# Side-chain changes in a minibinder against a Methanospirillum hungatei DUF86 protein

A tyrosine in a loop beside a histidine-bearing helix marks the site studied on this DUF86 domain-containing protein from Methanospirillum hungatei. All structures and outcomes here were computed, and none was checked by experiment.

Target sequence: MTNKERIRNSIRLLDQYIDELNKIFPENYDEYKKSLIIRRSSERQIQIIIEQINDICAMLYRYVCSGIAGDELSILEKLSEHCLSTELCEKIRHMKGFRNILVHGYTSLNDALVYNNIFHGRAYIYQFMEEVEDCLKKLH

Starting binder sequence: SEVKRMANELYLKLIEEGKSMSEEEAKEYMLEKLMEFFNKYEPGVLSEEEIEEIVDFLVNMMMLELAQ

Computed backbone of the complex, before any changes:
Amino acid sequence: MTNKERIRNSIRLLDQYIDELNKIFPENYDEYKKSLIIRRSSERQIQIIIEQINDICAMLYRYVCSGIAGDELSILEKLSEHCLSTELCEKIRHMKGFRNILVHGYTSLNDALVYNNIFHGRAYIYQFMEEVEDCLKKLH
Amino acid sequence: SEVKRMANELYLKLIEEGKSMSEEEAKEYMLEKLMEFFNKYEPGVLSEEEIEEIVDFLVNMMMLELAQ
Repeated sequence: MTNKERIRNSIRLLDQYIDELNKIFPENYDEYKKSLIIRRSSERQIQIIIEQINDICAMLYRYVCSGIAGDELSILEKLSEHCLSTELCEKIRHMKGFRNILVHGYTSLNDALVYNNIFHGRAYIYQFMEEVEDCLKKLH
Repeated sequence: SEVKRMANELYLKLIEEGKSMSEEEAKEYMLEKLMEFFNKYEPGVLSEEEIEEIVDFLVNMMMLELAQ
């Protein structure tokens, strides 16, 4: 399996994960707040999504950048120089911080903060899939 | 757990306190406070890079609230 095929397979999986999130995540906060099941499943699903984004970034970096100057520039800094927009990379960086809060058991008592980050973050996930595909098209 | 509750309260406090600082000052302040907190209550659980990523998230939340 080629590196492009591996990345595209990972994108298809990401697309499935966001479809699944949309089936469980409510479009109003009151429904989210009332349901422990919705809150926990939404938190877990967004964590899986962000982890998949991080994995795709790592694969894309190895495929596109092949650099080893890791102590000067991060993966996202390198990707922003070569194929992903600076705006998107900033949003991915914020998603990584959000995932660290969720994963390490420091989940907030502020359900509104979590809800709003999931609600507004979905657009950037779609933008990510589009920008990665555009980047892959430029490579032979 | 009590540590989880304390961390969550610290996140919210740092977002509010950072609003009276420049973005660069807020980053430095939040990193200092989070490093101090995790070194004391959960040593070795989070890497410095993971804590820096949390700071980036908190600064973004602060900036969004200021824009309203």

The binder had 68 residues in three helices, and every residue numbered above 68 below belongs to the target. Each design was made from, and compared with, the best so far, called the incumbent.

## Glu50 to Ala

Changing Glu50 to Ala in helix 3 lowered predicted affinity. The backbone hydrogen bond to target Asn100 survived, but packing against that residue was lost, presumably because alanine is too short. The starting binder remained the incumbent.

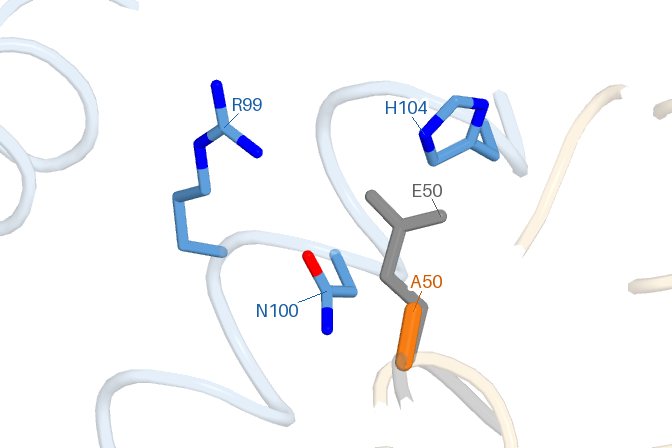
Glu50 to Ala near target Arg99, Asn100 and His104, with the old side chain gray, the new one orange and target residues blue. Each close-up shows one of several predicted models, with close polar atoms joined by dashes; the description keeps to bonds found in a majority of the models.

## Lys4 to Glu, Arg5 to His and Ile54 to Val

The design combining Lys4 to Glu, Arg5 to His and Ile54 to Val ranked far lower and was dropped. Lys4 had rested on target Gly105 and Tyr106, Arg5 had grazed Leu109, and Ile54 had packed against Asn100 and Ile101. No reliable binding arrangement emerged, leaving the cause unresolved.

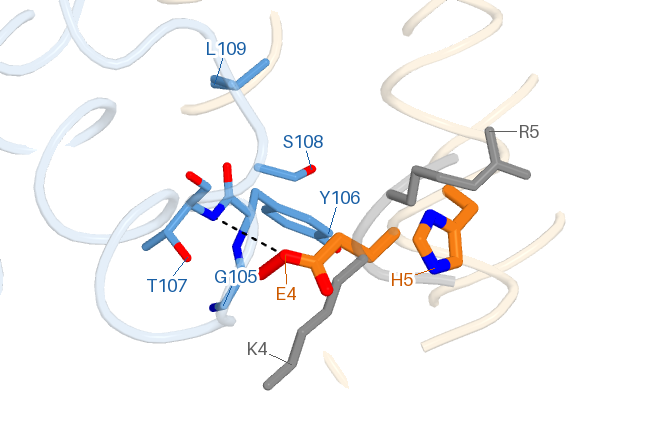
Lys4 to Glu and Arg5 to His beside the target loop from Gly105 to Leu109.

## Ala7 to Val and Leu46 to Phe

With Ala7 to Val and Leu46 to Phe, the binder came out behind in the prediction. The loop phenylalanine kept leucine's contact with target His104 and added Asn100 and Tyr106, but Val7 in helix 1 lost its hold on Tyr106. Binder Tyr11 shifted from Ile101 to Leu113, suggesting that the added bulk rearranged the interface. Neither change was kept.

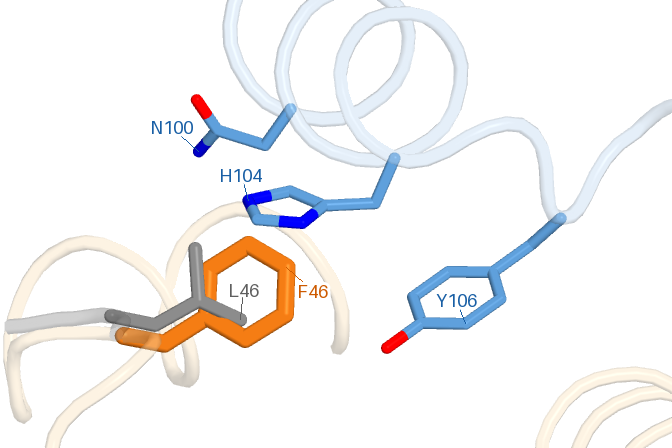
Leu46 to Phe with target Asn100, His104 and Tyr106.

## Glu53 to Ser, Ile54 to Trp and Met61 to His

Glu53 to Ser, Ile54 to Trp and Met61 to His, all in helix 3, together scored below the incumbent. Serine gave up a salt bridge to target Lys96 and a hydrogen bond to Asn100, while tryptophan retained Ile101 but not Asn100. His61 gained a hydrogen bond to Asn117, apparently too little compensation.

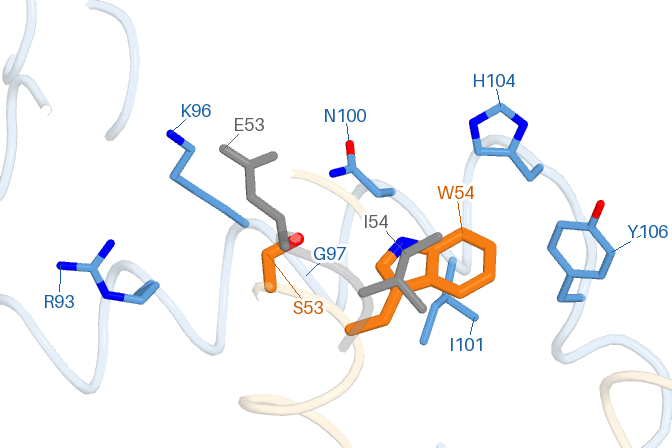
Ile54 to Trp and Glu53 to Ser near target Lys96, Asn100 and Ile101.

## Leu46 to Arg and Glu53 to Asp

Pairing Leu46 to Arg with Glu53 to Asp gave far lower predicted affinity, and the complex could not be modelled with confidence. Arginine put a charge where leucine had met target His104, and aspartate shortened the side chain that had reached Lys96 and Asn100. Either could have been responsible.

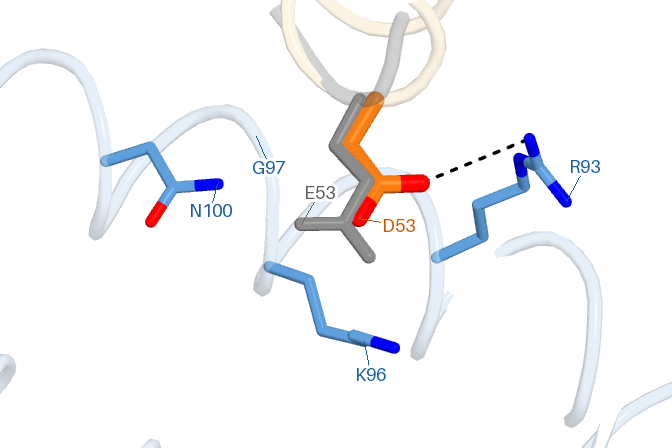
Glu53 to Asp with target Arg93, Lys96, Gly97 and Asn100.

## Asn60 to Tyr

Asn60 to Tyr, in helix 3, was predicted to bind far better and became the incumbent. Asparagine had packed against and hydrogen-bonded to target His94. Tyrosine preserved the packing and bonded to Lys91 instead, so its longer reach and polar tip plausibly suited this version of the interface.

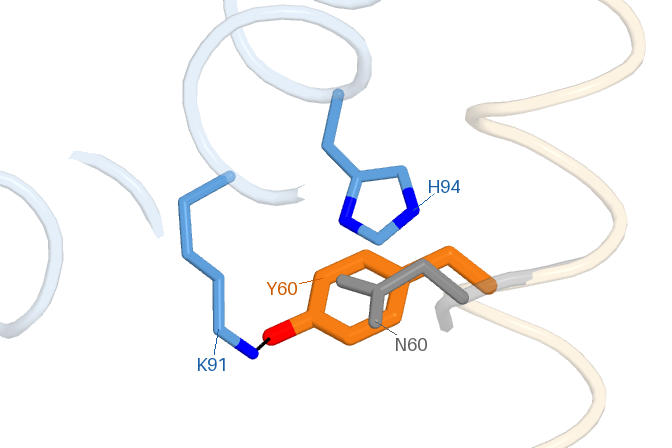
Asn60 to Tyr beside target Lys91 and His94.

## Glu49 to Arg and Met62 to Ile

Predicted affinity was higher with Glu49 to Arg and Met62 to Ile, and both were carried forward. Neither helix 3 position had made steady contact before. Arg49 now formed a salt bridge with target Glu72, while Ile62 stayed unengaged. Charge pairing was the likelier explanation, although it was not isolated and binder Lys4 also gained a bond to the His104 backbone.

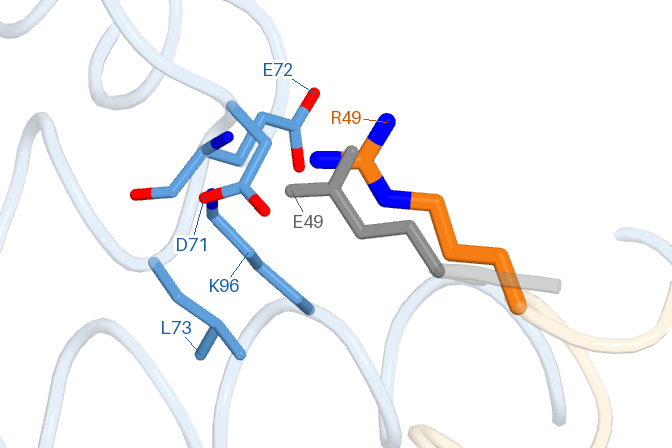
Glu49 to Arg near target Asp71, Glu72 and Lys96.

## Arg5 to Gln, Glu50 to Asn and Tyr60 to Phe

The combination of Arg5 to Gln, Glu50 to Asn and Tyr60 to Phe scored far below the incumbent. Gln5 drifted from target Leu109, Asn50 lost glutamate's packing and hydrogen bond with His104, and Phe60 lacked the hydroxyl for bonding to Lys91. These polar losses may have added up.

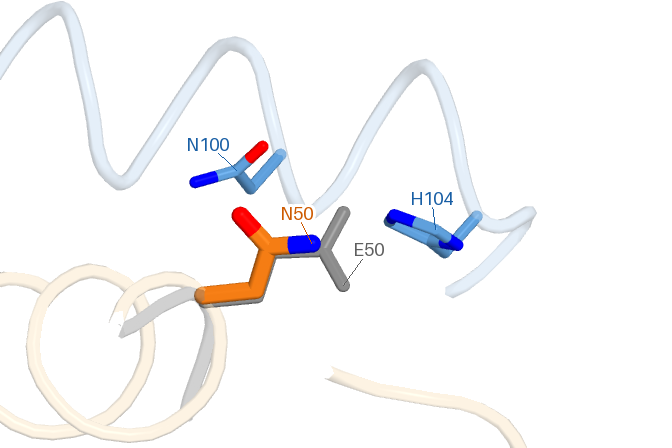
Glu50 to Asn with target Asn100 and His104.

## Val45 to Thr, Glu53 to Asp and Tyr60 to Phe

A design carrying Val45 to Thr, Glu53 to Asp and Tyr60 to Phe ranked far lower. Thr45 in helix 2 only brushed target His104, as valine had. Asp53 escaped a close approach to the like-charged Glu72 but lost the hydrogen bond to Asn100, and Phe60 again forfeited Lys91. The recurrence cast suspicion on Phe60 without isolating it.

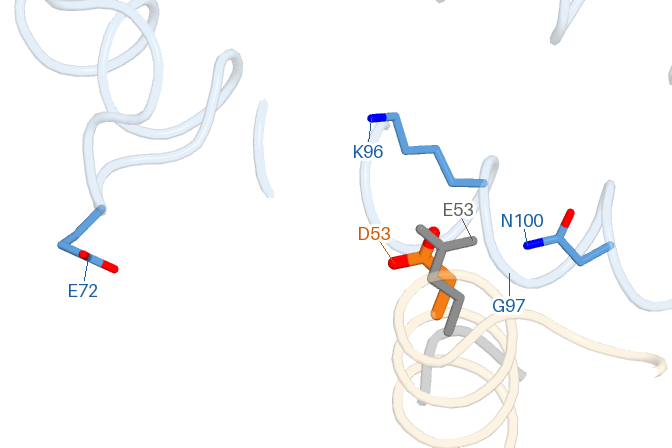
Glu53 to Asp among target Glu72, Lys96 and Asn100.

## Arg5 to Glu, Phe57 to Ala and Glu65 to Tyr

Arg5 to Glu, Phe57 to Ala and Glu65 to Tyr came out ahead in the prediction and formed the new incumbent. Phe57 had spread across target His94, Gly97, Phe98, Ile101, Leu113 and Asn117, whereas alanine met only Gly97. Tyr65 brought an idle helix 3 position onto Ala112, Leu113 and Asn116, and Glu5 settled against Leu109. The new packing may have offset the lost ring, or the smaller residue may have let the helix sit better.

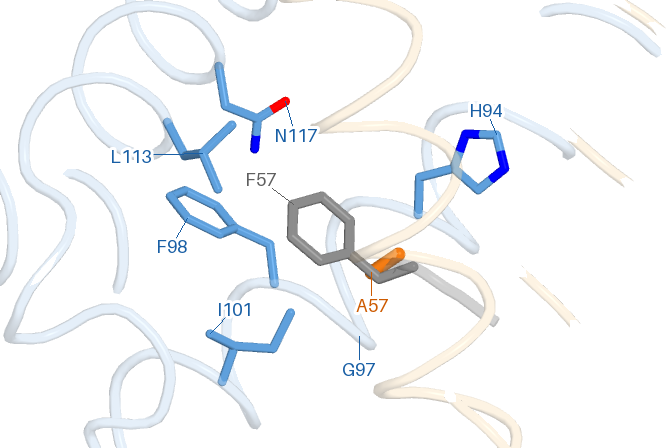
Phe57 to Ala with target His94, Gly97, Phe98, Ile101, Leu113 and Asn117.

## Pro43 to Ser

Pro43 to Ser left predicted affinity about the same, and the incumbent stood. Neither residue at this helix 2 position made lasting contact with the target.

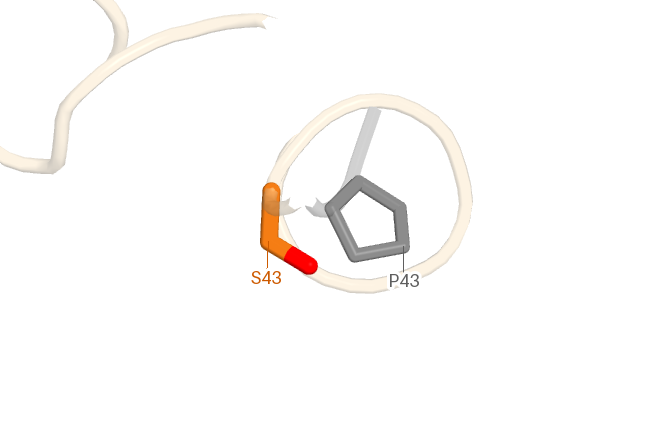
Pro43 to Ser, with no target residue near enough to be drawn.

## Ala7 to Leu, Pro43 to Ser and Tyr60 to Asn

Together, Ala7 to Leu, Pro43 to Ser and Tyr60 to Asn scored above the incumbent and replaced it. Leucine packed against target Tyr106, which alanine had by then only skimmed. Ser43 remained out of contact, and Asn60 kept His94 while releasing Lys91. Tyr60 had already lost its hydrogen bond to Lys91, which may have made it dispensable. Leu7 was a plausible but unproven source of the gain.

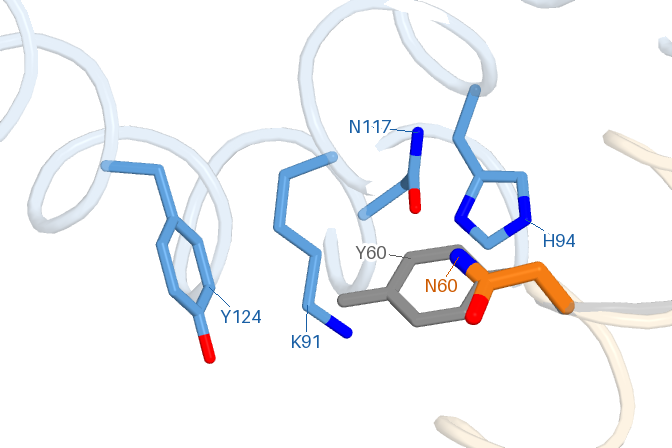
Tyr60 to Asn near target Lys91, His94, Asn117 and Tyr124.

## Asn8 to Leu, Leu12 to Val and Asp56 to Val

The binder was predicted to bind far worse with Asn8 to Leu, Leu12 to Val and Asp56 to Val. In helix 1, Leu8 still met target Leu109 but could not hydrogen-bond to Asn110, and Val12 lost a faint contact with Asn110. In helix 3, Val56 gave up a salt bridge to Arg93 and a hydrogen bond to His94. Nonpolar side chains probably left these polar partners unsatisfied.

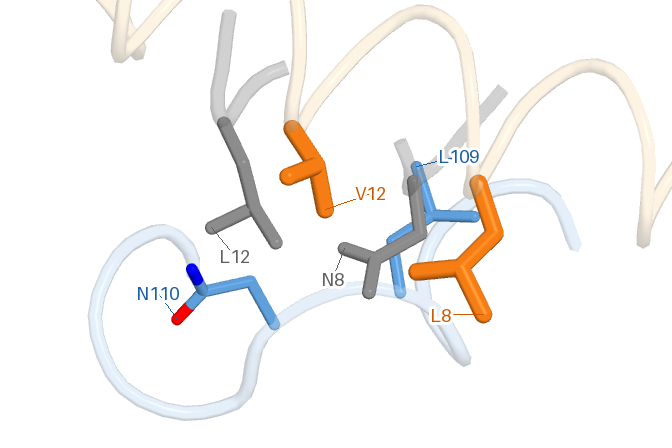
Asn8 to Leu and Leu12 to Val beside target Leu109 and Asn110.

## Lys4 to Glu and Leu12 to Val

Lys4 to Glu with Leu12 to Val ranked about level with the incumbent and was not adopted. Position 4 traded the target His104 backbone and Gly105 for a hydrogen bond to Ser108, and Val12 again left Asn110. This tolerance suggested that the earlier declines involving these changes owed more to their companions.

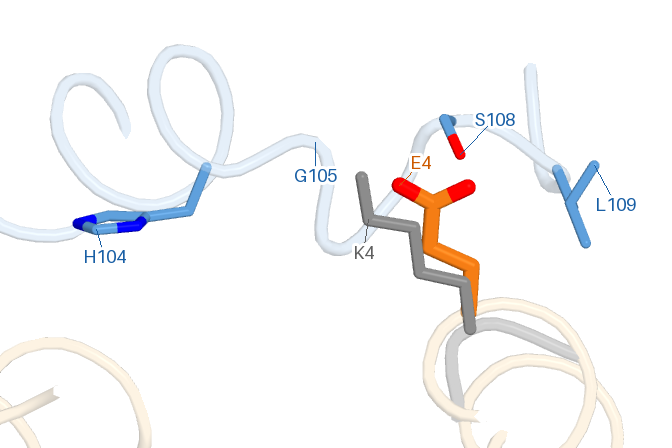
Lys4 to Glu with target His104, Gly105, Ser108 and Leu109.

## Asn8 to Asp, Glu42 to Lys and Ala57 to Pro

Asn8 to Asp, Glu42 to Lys and Ala57 to Pro jointly fell far behind in the prediction. Asp8 kept the bond to target Asn110 but left Leu109. Lys42 in helix 2 lost glutamate's packing and hydrogen bond with Tyr106. Pro57 stayed on Gly97 and exchanged His94 for Ile101, and as a mid-helix proline it may have distorted helix 3.

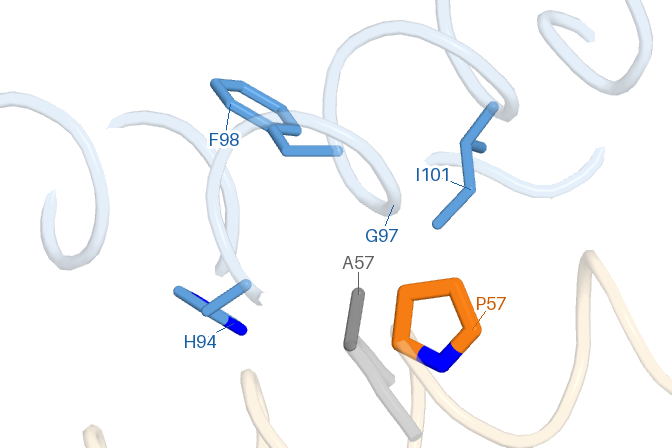
Ala57 to Pro facing target His94, Gly97, Phe98 and Ile101.

## Phe38 to Leu and Leu64 to Lys

The pair Phe38 to Leu and Leu64 to Lys scored far below the incumbent and yielded no dependable model of the complex. Phe38 in helix 2 had packed against target Tyr106, and Leu64 in helix 3 against His120. Losing the aromatic ring or charging a nonpolar contact could each have been costly.

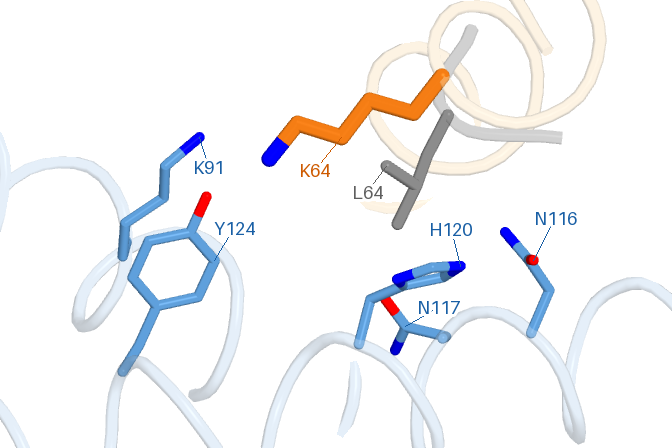
Leu64 to Lys near target Asn116, Asn117, His120 and Tyr124.

## Asn8 to Phe

Asn8 to Phe alone lowered predicted affinity and was not kept. The ring held target Leu109 but lost the hydrogen bond to Asn110, while binder Glu5 left Leu109 and Tyr11 left Thr107. With the leucine and aspartate variants, this suggested that position 8 benefited from both packing and hydrogen bonding.

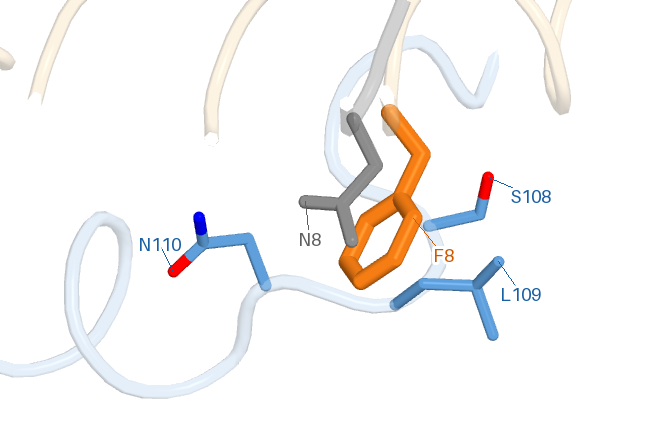
Asn8 to Phe beside target Ser108, Leu109 and Asn110.

## The best design

The best design was the one that introduced Leu7. It ranked far higher than the start, with a confidently predicted interface. It carried Glu5, Leu7, Ser43, Arg49, Ala57, Ile62 and Tyr65, with position 60 back at asparagine.

Final binder sequence: SEVKEMLNELYLKLIEEGKSMSEEEAKEYMLEKLMEFFNKYESGVLSEREIEEIVDALVNMIMLYLAQ

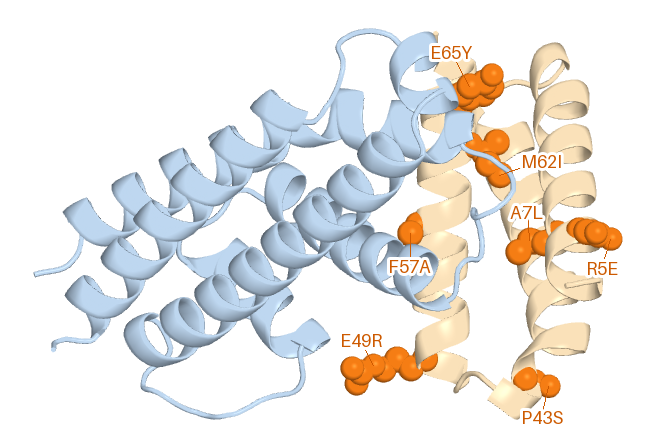
The final complex, with the target pale blue, the binder pale orange and side chains that differ from the start as orange spheres.

## What the predictions favored

The predictions favored enclosing target Tyr106 with nonpolar side chains at binder positions 7, 38, 46 and 54, plus a hydrogen bond from Glu42. Along the same loop, Tyr11 bonded to the backbone and Asn8 engaged both Leu109 and Asn110.

On helix 3, they favored an acid at 56 for target Arg93 and His94, and a small residue at 57 over Gly97 when accompanied by Glu5 and Tyr65. Leu58, Met61, Ile62, Leu64 and Tyr65 supplied nonpolar or aromatic cover from Phe98 and Ile101 to Leu113 and His120. A positive charge at 49 appeared useful near Glu72, although that salt bridge was not among the final contacts. The preference for tyrosine or asparagine at 60 seemed to depend on context, and positions 4, 12 and 43 tolerated the changes tried late in the series.

Alanine at 50 and phenylalanine at 8 were each disfavored alone. Evidence from combined changes also argued against shortening Glu53, removing polar groups at 56 or 60, placing positive charges at 42, 46 or 64, losing the ring at 38 and putting proline within helix 3.